The target is a Cro/CI family transcriptional regulator from Lactobacillaceae.

Target sequence: MSKNRLKEMRKKQSKTLKEISEKTGISDVNLSRYENNKIEPKKSTWEKLAKFYGVRPAYLIGWED

Starting minibinder sequence: SITRAELLRMKRTFNRRLRIAYRLMQMVEPYERAAHKKAKAAAGEDEDEDDDGDDAGKPKLNFLWNIEKSNGRKVQAIEALL

In silico complex, binder last:
Amino acid sequence: MSKNRLKEMRKKQSKTLKEISEKTGISDVNLSRYENNKIEPKKSTWEKLAKFYGVRPAYLIGWED
Amino acid sequence: SITRAELLRMKRTFNRRLRIAYRLMQMVEPYERAAHKKAKAAAGEDEDEDDDGDDAGKPKLNFLWNIEKSNGRKVQAIEALL
Repeated sequence: MSKNRLKEMRKKQSKTLKEISEKTGISDVNLSRYENNKIEPKKSTWEKLAKFYGVRPAYLIGWED
Repeated sequence: SITRAELLRMKRTFNRRLRIAYRLMQMVEPYERAAHKKAKAAAGEDEDEDDDGDDAGKPKLNFLWNIEKSNGRKVQAIEALL
């Protein structure tokens, strides 16, 4: 099972899925599915989330430390 | 059998390769997005069409993303062995 850092990053900023959705344009339903590994985000989705959190996409995905 | 030191060296190599692919992707992206937009306009397609969900019609970005994924998955596999 692939583990990503989306839930961790969101909780560090104390934000709800809806708040992230409003700022990124990604639906809160899909944000929930991404952070719980139900579906895999596309490249552009990873780039939007990485820009929002101020990190590289590979960090969020769990490919790098 | 593979030693821990060998696994760590391999992890560093794959990490380096995924970072290089990411940098190349950033360098290529504006040119390929511009070429794609120009090709759509020449074909009479709507410029406002949403294409941020994938890199369809952007073969260089797709290629670099696949390199990034390949190396990233190898890093994760090595982590599982450590």

Every structure and every verdict on binding here is computed, not measured.

## Round 1: Asp55 to Trp

Asp55, in the binder's loop, rests against target Lys43 and forms a salt bridge with it. Is the Asp55 to Trp version predicted to bind better than the starting design, our first baseline?

Result: No, it is predicted to bind more poorly, so the baseline stands. The variant cannot be placed reliably on the target. Losing the charge pair, adding a bulky ring, or both may be responsible.

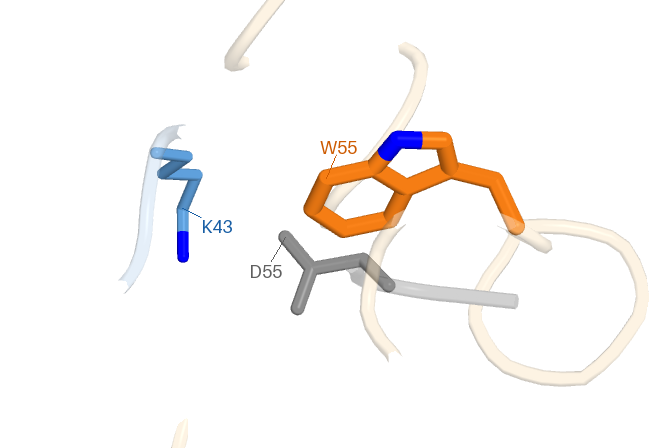
Asp55 to Trp beside target Lys43, overlaid on the baseline pose, with the old side chain gray, the new one orange and the target blue. Throughout, dashed lines are the polar contacts of just the one model drawn; some don't hold up in repeat predictions, and the text doesn't count them.

## Round 2: Asn15 to Ile

Asn15, in the binder's first helix, only grazes target Trp63 and Glu64. Which label fits the prediction for Asn15 to Ile: better, worse or tie?

Result: Better, and Ile15 joins the baseline. It sits against Glu64, probably because its branched hydrocarbon suits the carbon stem of that side chain more than a polar amide does.

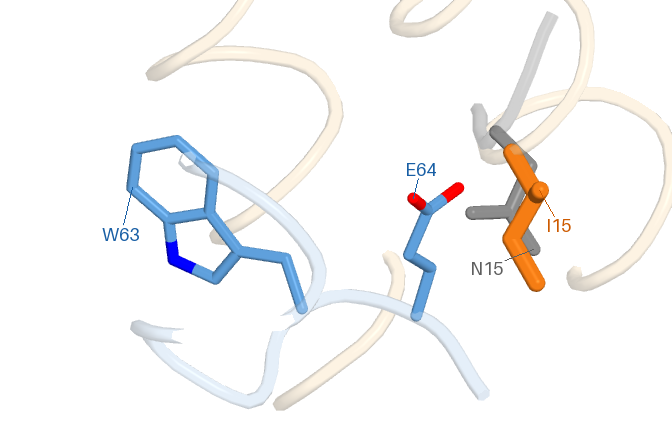
Asn15 to Ile, with target Trp63 and Glu64.

## Round 3: Tyr22 to Phe

Binder Tyr22, in the first helix, lies against target Arg56 and Pro57. Does Tyr22 to Phe help or hurt predicted binding?

Result: It hurts, and Tyr22 stays. Phenylalanine keeps the contact with Pro57 but loses Arg56. The rings differ only by a hydroxyl, which may suit this partly polar surface.

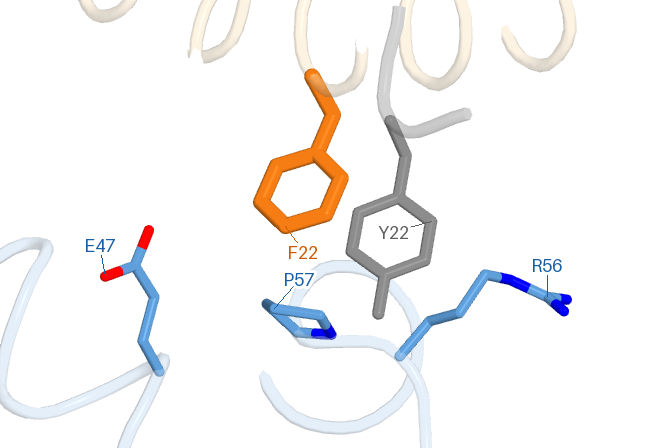
Tyr22 to Phe, with target Glu47, Arg56 and Pro57.

## Round 4: Leu61 to Gln

Leu61, in the binder's second helix, has no lasting contact with the target. How does Leu61 to Gln stack up against the baseline on predicted binding?

Result: Far behind it, so Leu61 is kept. No dependable pose emerges, and target contacts do not explain the drop. Perhaps the leucine supports the binder's own fold.

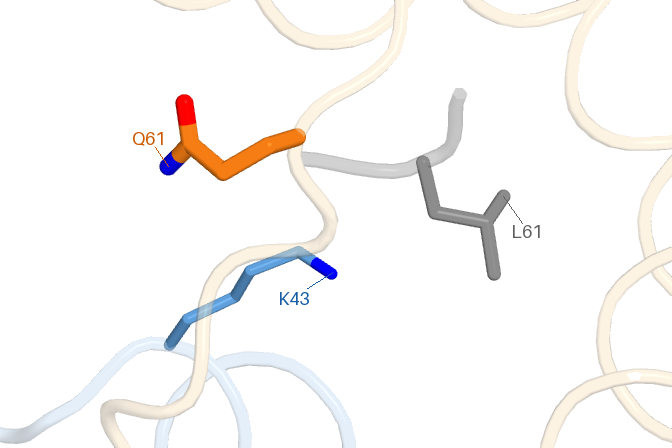
Leu61 to Gln, overlaid on the baseline pose, with target Lys43.

## Round 5: Trp65 to Gln

Binder Trp65, in the second helix, nestles among target Lys43, Trp46 and Trp63. Is Trp65 to Gln expected to give a better binder than the baseline?

Result: No, a much poorer one is expected, and Trp65 remains. The variant's placement is uncertain. A smaller, polar glutamine probably cannot replace the broad ring surface that meets the target's tryptophans.

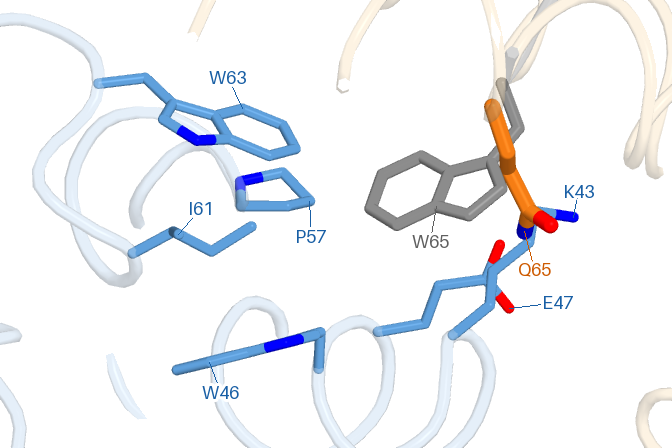
Trp65 to Gln, overlaid on the baseline pose, with target Lys43, Trp46, Glu47, Pro57, Ile61 and Trp63.

## Round 6: Lys69 to Leu

Binder Lys69, a helical turn further along, leans on target Trp63. Would you tag the computed outcome of Lys69 to Leu as better, worse or a tie?

Result: Much worse, and the mutation is dropped. The model settles on no convincing arrangement. Lysine can lay its long chain and positive charge against an aromatic ring, which the shorter, branched leucine may fail to mimic.

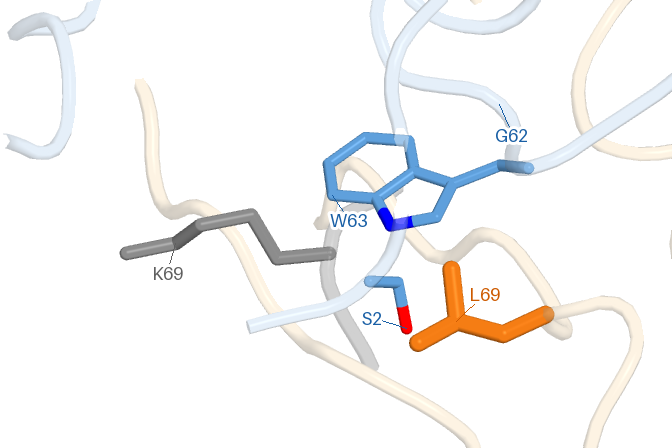
Lys69 to Leu, overlaid on the baseline pose, with target Ser2, Gly62 and Trp63.

## Round 7: Gly72 to Pro

Gly72, within the binder's second helix, just brushes target Trp63. Is Gly72 to Pro predicted to help or hurt?

Result: It hurts badly, so Gly72 stays. The variant has no trustworthy pose. Proline lacks the backbone hydrogen bond donor a helix needs, so it may distort this segment, and its ring could also crowd Trp63.

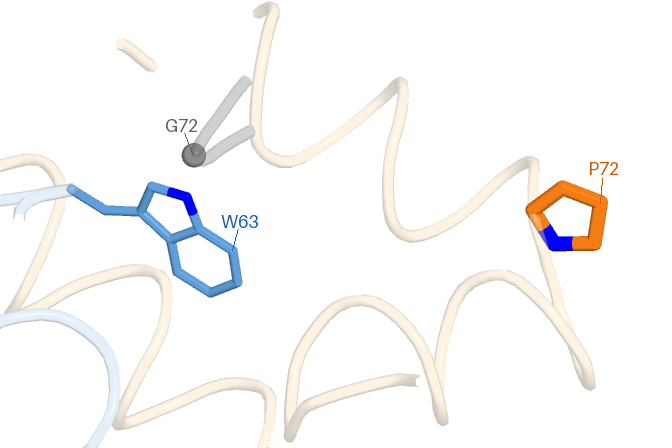
Gly72 to Pro, overlaid on the baseline pose, with target Trp63.

## Round 8: Met25 to Ser

In the current baseline, Met25 of the binder's first helix makes no consistent target contact. Where does Met25 to Ser stand against that baseline on modelled binding?

Result: Ahead of it, and Ser25 is carried forward. The serine only skims target Lys43, but salt bridges appear from binder Glu68 to Lys43 and from binder Arg73 to target Glu40. Meanwhile, binder Asp55 loses its bridge to Lys43, and binder Tyr22 leaves target Arg56. The benefit may be indirect, with a smaller side chain letting Lys43 change partners.

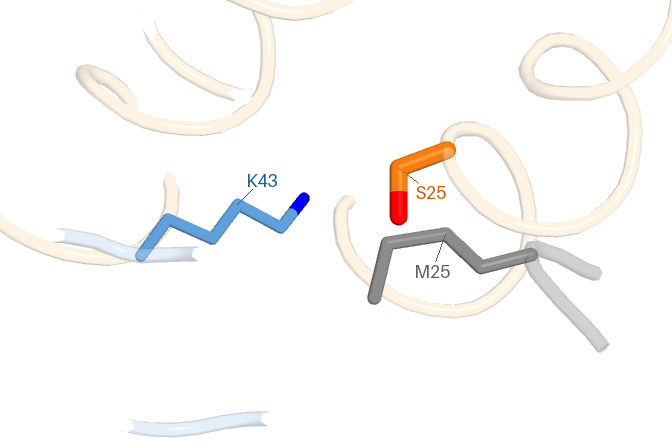
Met25 to Ser, with target Lys43.

## Round 9: Glu68 to Leu

Glu68, in the binder's second helix, now pairs with target Lys43 and rests on target Trp63. Is the Glu68 to Leu version predicted to bind better than the baseline?

Result: No, it is predicted to be far poorer, and Glu68 stays. Leucine still meets Trp63 but cannot form the salt bridge, and binder Arg73 parts from target Glu40. Binder Tyr22 gains a hydrogen bond to target Glu47, while binder Glu29 pairs with Lys43 but approaches the like charge of Glu47. These replacements apparently fall short of the lost bridges.

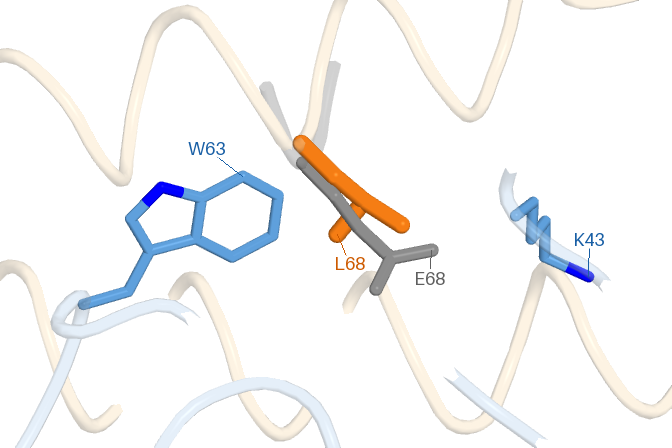
Glu68 to Leu, with target Lys43 and Trp63.

## Round 10: Lys69 to Leu, alongside Ser25

Binder Lys69 still lies against target Trp63 in the baseline that carries Ser25. In this setting, is the prediction for Lys69 to Leu better, worse or a tie?

Result: Much worse again, with no reliable placement, so Lys69 is retained. The same drop in both backgrounds suggests that the lysine itself matters.

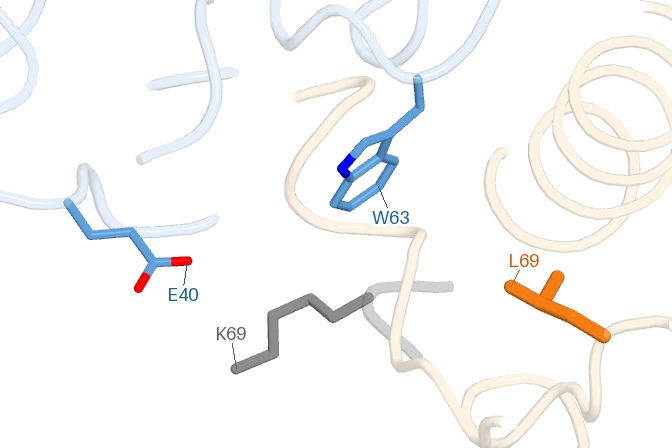
Lys69 to Leu, overlaid on the baseline pose, with target Glu40 and Trp63.

## Round 11: Glu68 to Val

Binder Glu68 offers its charge to target Lys43 and also contacts target Trp63. Does Glu68 to Val help or hurt computed binding?

Result: It hurts, and the baseline is unchanged. Valine keeps only the Trp63 contact, and binder Arg73 again loses target Glu40. Binder Glu29 pairs with Lys43, while binder Tyr22 touches Lys43 and hydrogen bonds to target Glu47. The missing charge is the likely cost, although the penalty is milder than with leucine.

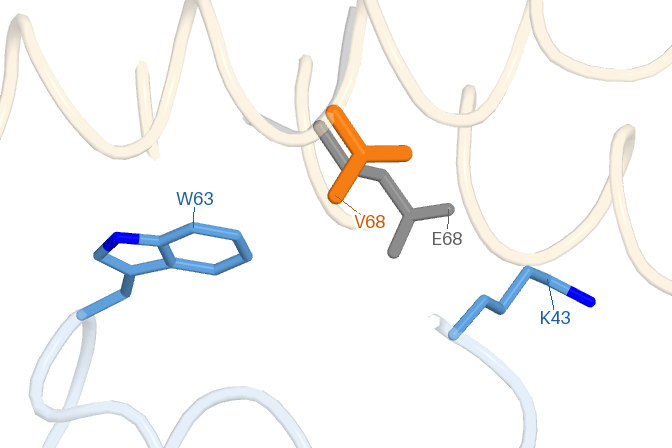
Glu68 to Val, with target Lys43 and Trp63.

## Round 12: Glu68 to Trp

Glu68 to Trp puts a large aromatic ring where the binder's acid meets target Lys43 and Trp63. How does its predicted binding compare with the baseline?

Result: It falls far behind and is set aside. The ring reaches target Pro57, Ala58, Ile61 and Trp63, and binder Asp55 and Val75 pick up target Lys42 and Trp63, respectively. However, the bridge to Lys43 goes, and binder Trp65 loses target Trp46 and Trp63. The new ring seems to gain its contacts at the expense of more valuable ones.

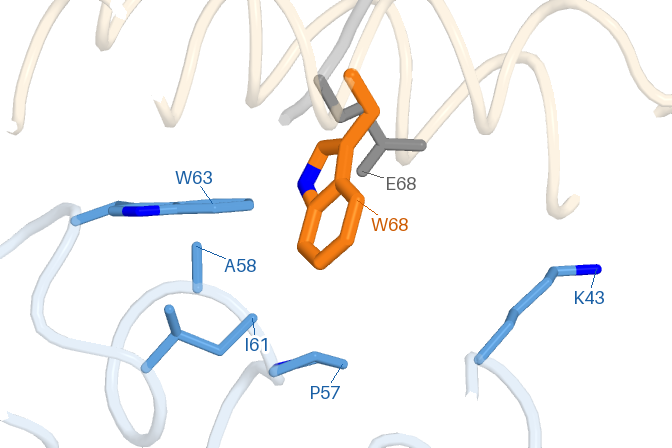
Glu68 to Trp, with target Lys43, Pro57, Ala58, Ile61 and Trp63.

## Round 13: Asp55 to Leu

Since round 8, Asp55 in the binder's loop has had no stable partner on the target. Is Asp55 to Leu expected to give a better binder than the baseline?

Result: Yes, better binding is expected, and Leu55 enters the baseline. It settles against target Lys43, although the bridge from binder Arg73 to target Glu40 disappears. With binder Glu68 answering the lysine's charge, leucine may usefully cover its hydrocarbon stem. Tryptophan fared worse here, perhaps through its bulk or because Asp55 still held a salt bridge in that background.

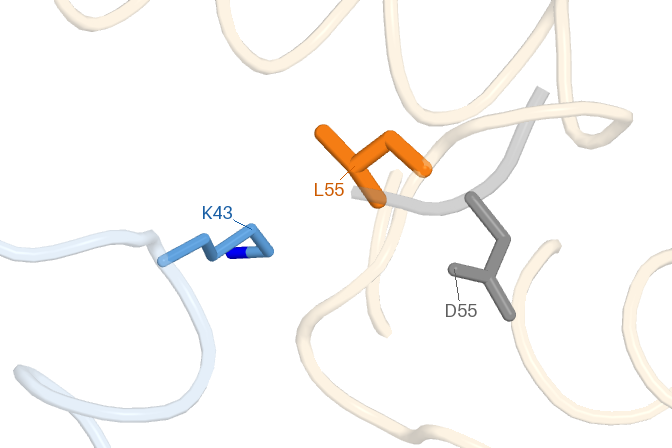
Asp55 to Leu, with target Lys43.

## Round 14: Glu68 to Asp

Binder Glu68 still bridges to target Lys43 and touches target Trp63. Glu68 to Asp keeps the charge on a side chain one carbon shorter. Is the predicted outcome better, worse or a tie?

Result: Worse, so glutamate stays. Aspartate contacts Trp63 but loses the bridge, suggesting that reach matters as well as charge. Binder Leu18 gains contact with Trp63, but binder Gly53 loses its backbone hydrogen bond to target Ser44, and binder Gln76 no longer rests on target Gly62.

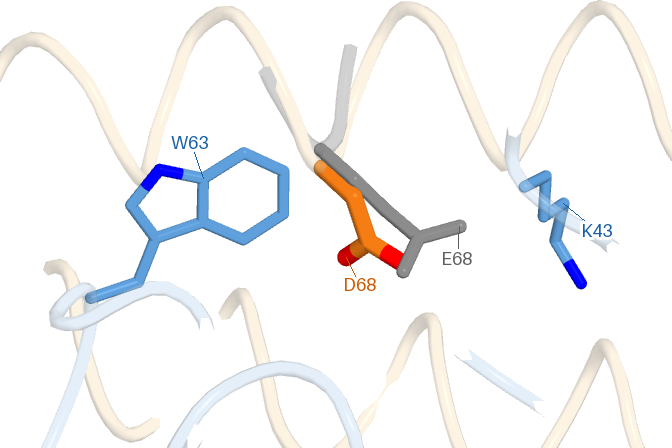
Glu68 to Asp, with target Lys43 and Trp63.

## Round 15: Glu68 to Asn

Glu68 to Asn swaps the binder's acid, which touches target Lys43 and Trp63, for a shorter, neutral amide. Does that help or hurt modelled binding?

Result: It hurts greatly and is not kept. Asparagine makes no bridge and scarcely reaches Trp63. Binder Gly53 and Gln76 suffer the same losses as with aspartate, though binder Leu18, Tyr22 and Trp65 gain contacts with target Trp63, Glu47 and Ile61, respectively. Giving up both charge and length plausibly costs more than length alone.

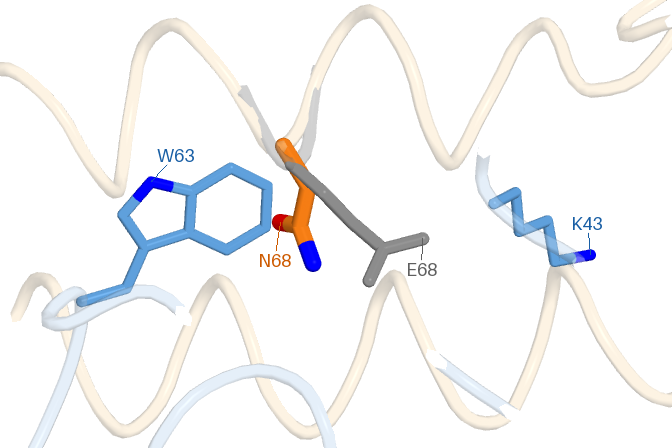
Glu68 to Asn, with target Lys43 and Trp63.

## Round 16: Arg19 to Lys

Arg19, in the binder's first helix, forms a salt bridge with target Glu64 while sitting near the like charge of target Arg56. How does Arg19 to Lys stack up against the baseline on predicted binding?

Result: Far behind it, and Arg19 remains. Lysine only grazes target Trp63 and Glu64, and the binder shifts position. Binder Ile15, Gly53 and Gln76 lose contacts with target Glu64, Ser44 and Gly62, respectively. Arginine's longer reach and broad charged tip probably help hold the whole arrangement in place.

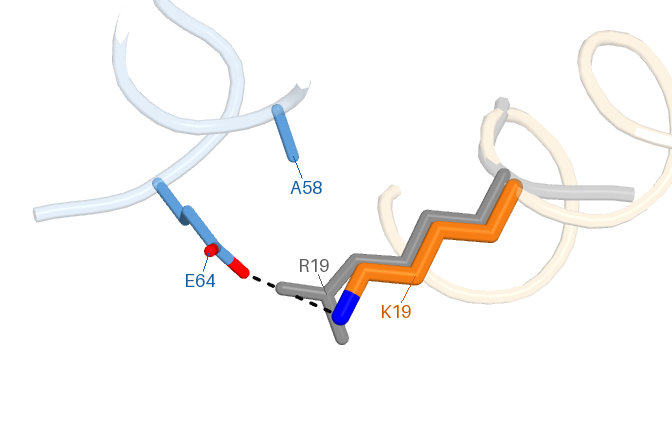
Arg19 to Lys, with the baseline binder overlaid on the new pose, beside target Ala58 and Glu64.

## The best design and what this target favors

The best design combines Asn15 to Ile, Met25 to Ser and Asp55 to Leu. It is predicted to bind far better than the start, with a confidently modelled interface.

Final sequence: SITRAELLRMKRTFIRRLRIAYRLSQMVEPYERAAHKKAKAAAGEDEDEDDDGDLAGKPKLNFLWNIEKSNGRKVQAIEALL

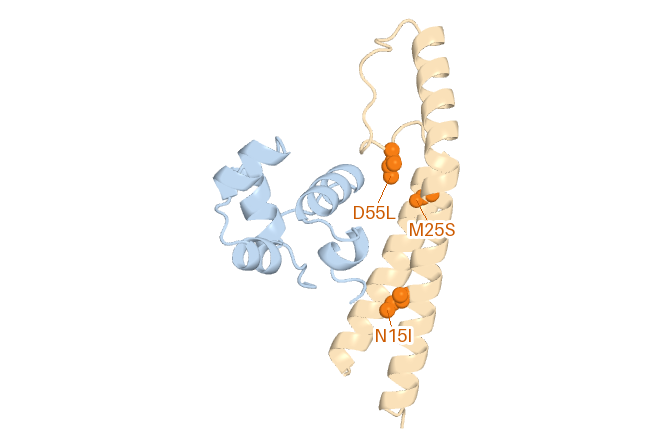
The final complex, with the target pale blue, the binder pale orange and the side chains that differ from the start as orange spheres.

The predictions favor a binder whose second helix surrounds target Trp63, using Trp65, Glu68, Lys69, Val75 and Gln76. They prefer a large aromatic ring at binder position 65, which also meets target Lys43 and Trp46, a lysine at 69, and an acid at 68 long enough to reach Lys43. Binder Gln76 adds hydrogen bonds to target Ser2 and the backbone of target Gly62.

On the binder's first helix, they favor Arg19 and a nonpolar Ile15 against target Glu64, and Tyr22 against target Pro57, while binder Lys11 pairs with target Asp65. Near target Lys43, they favor a small serine at binder position 25 and, with the Glu68 bridge in place, leucine at 55. The backbone of binder Gly53 ties the loop to target Ser44.

The predictions argue against shortening or neutralizing binder Glu68, trading Arg19 for lysine, removing the hydroxyl of Tyr22, or placing glutamine at 61 or 65, leucine at 69 or proline at 72. Extra bulk is no shortcut either, since tryptophan at binder position 55 or 68 weakens predicted binding.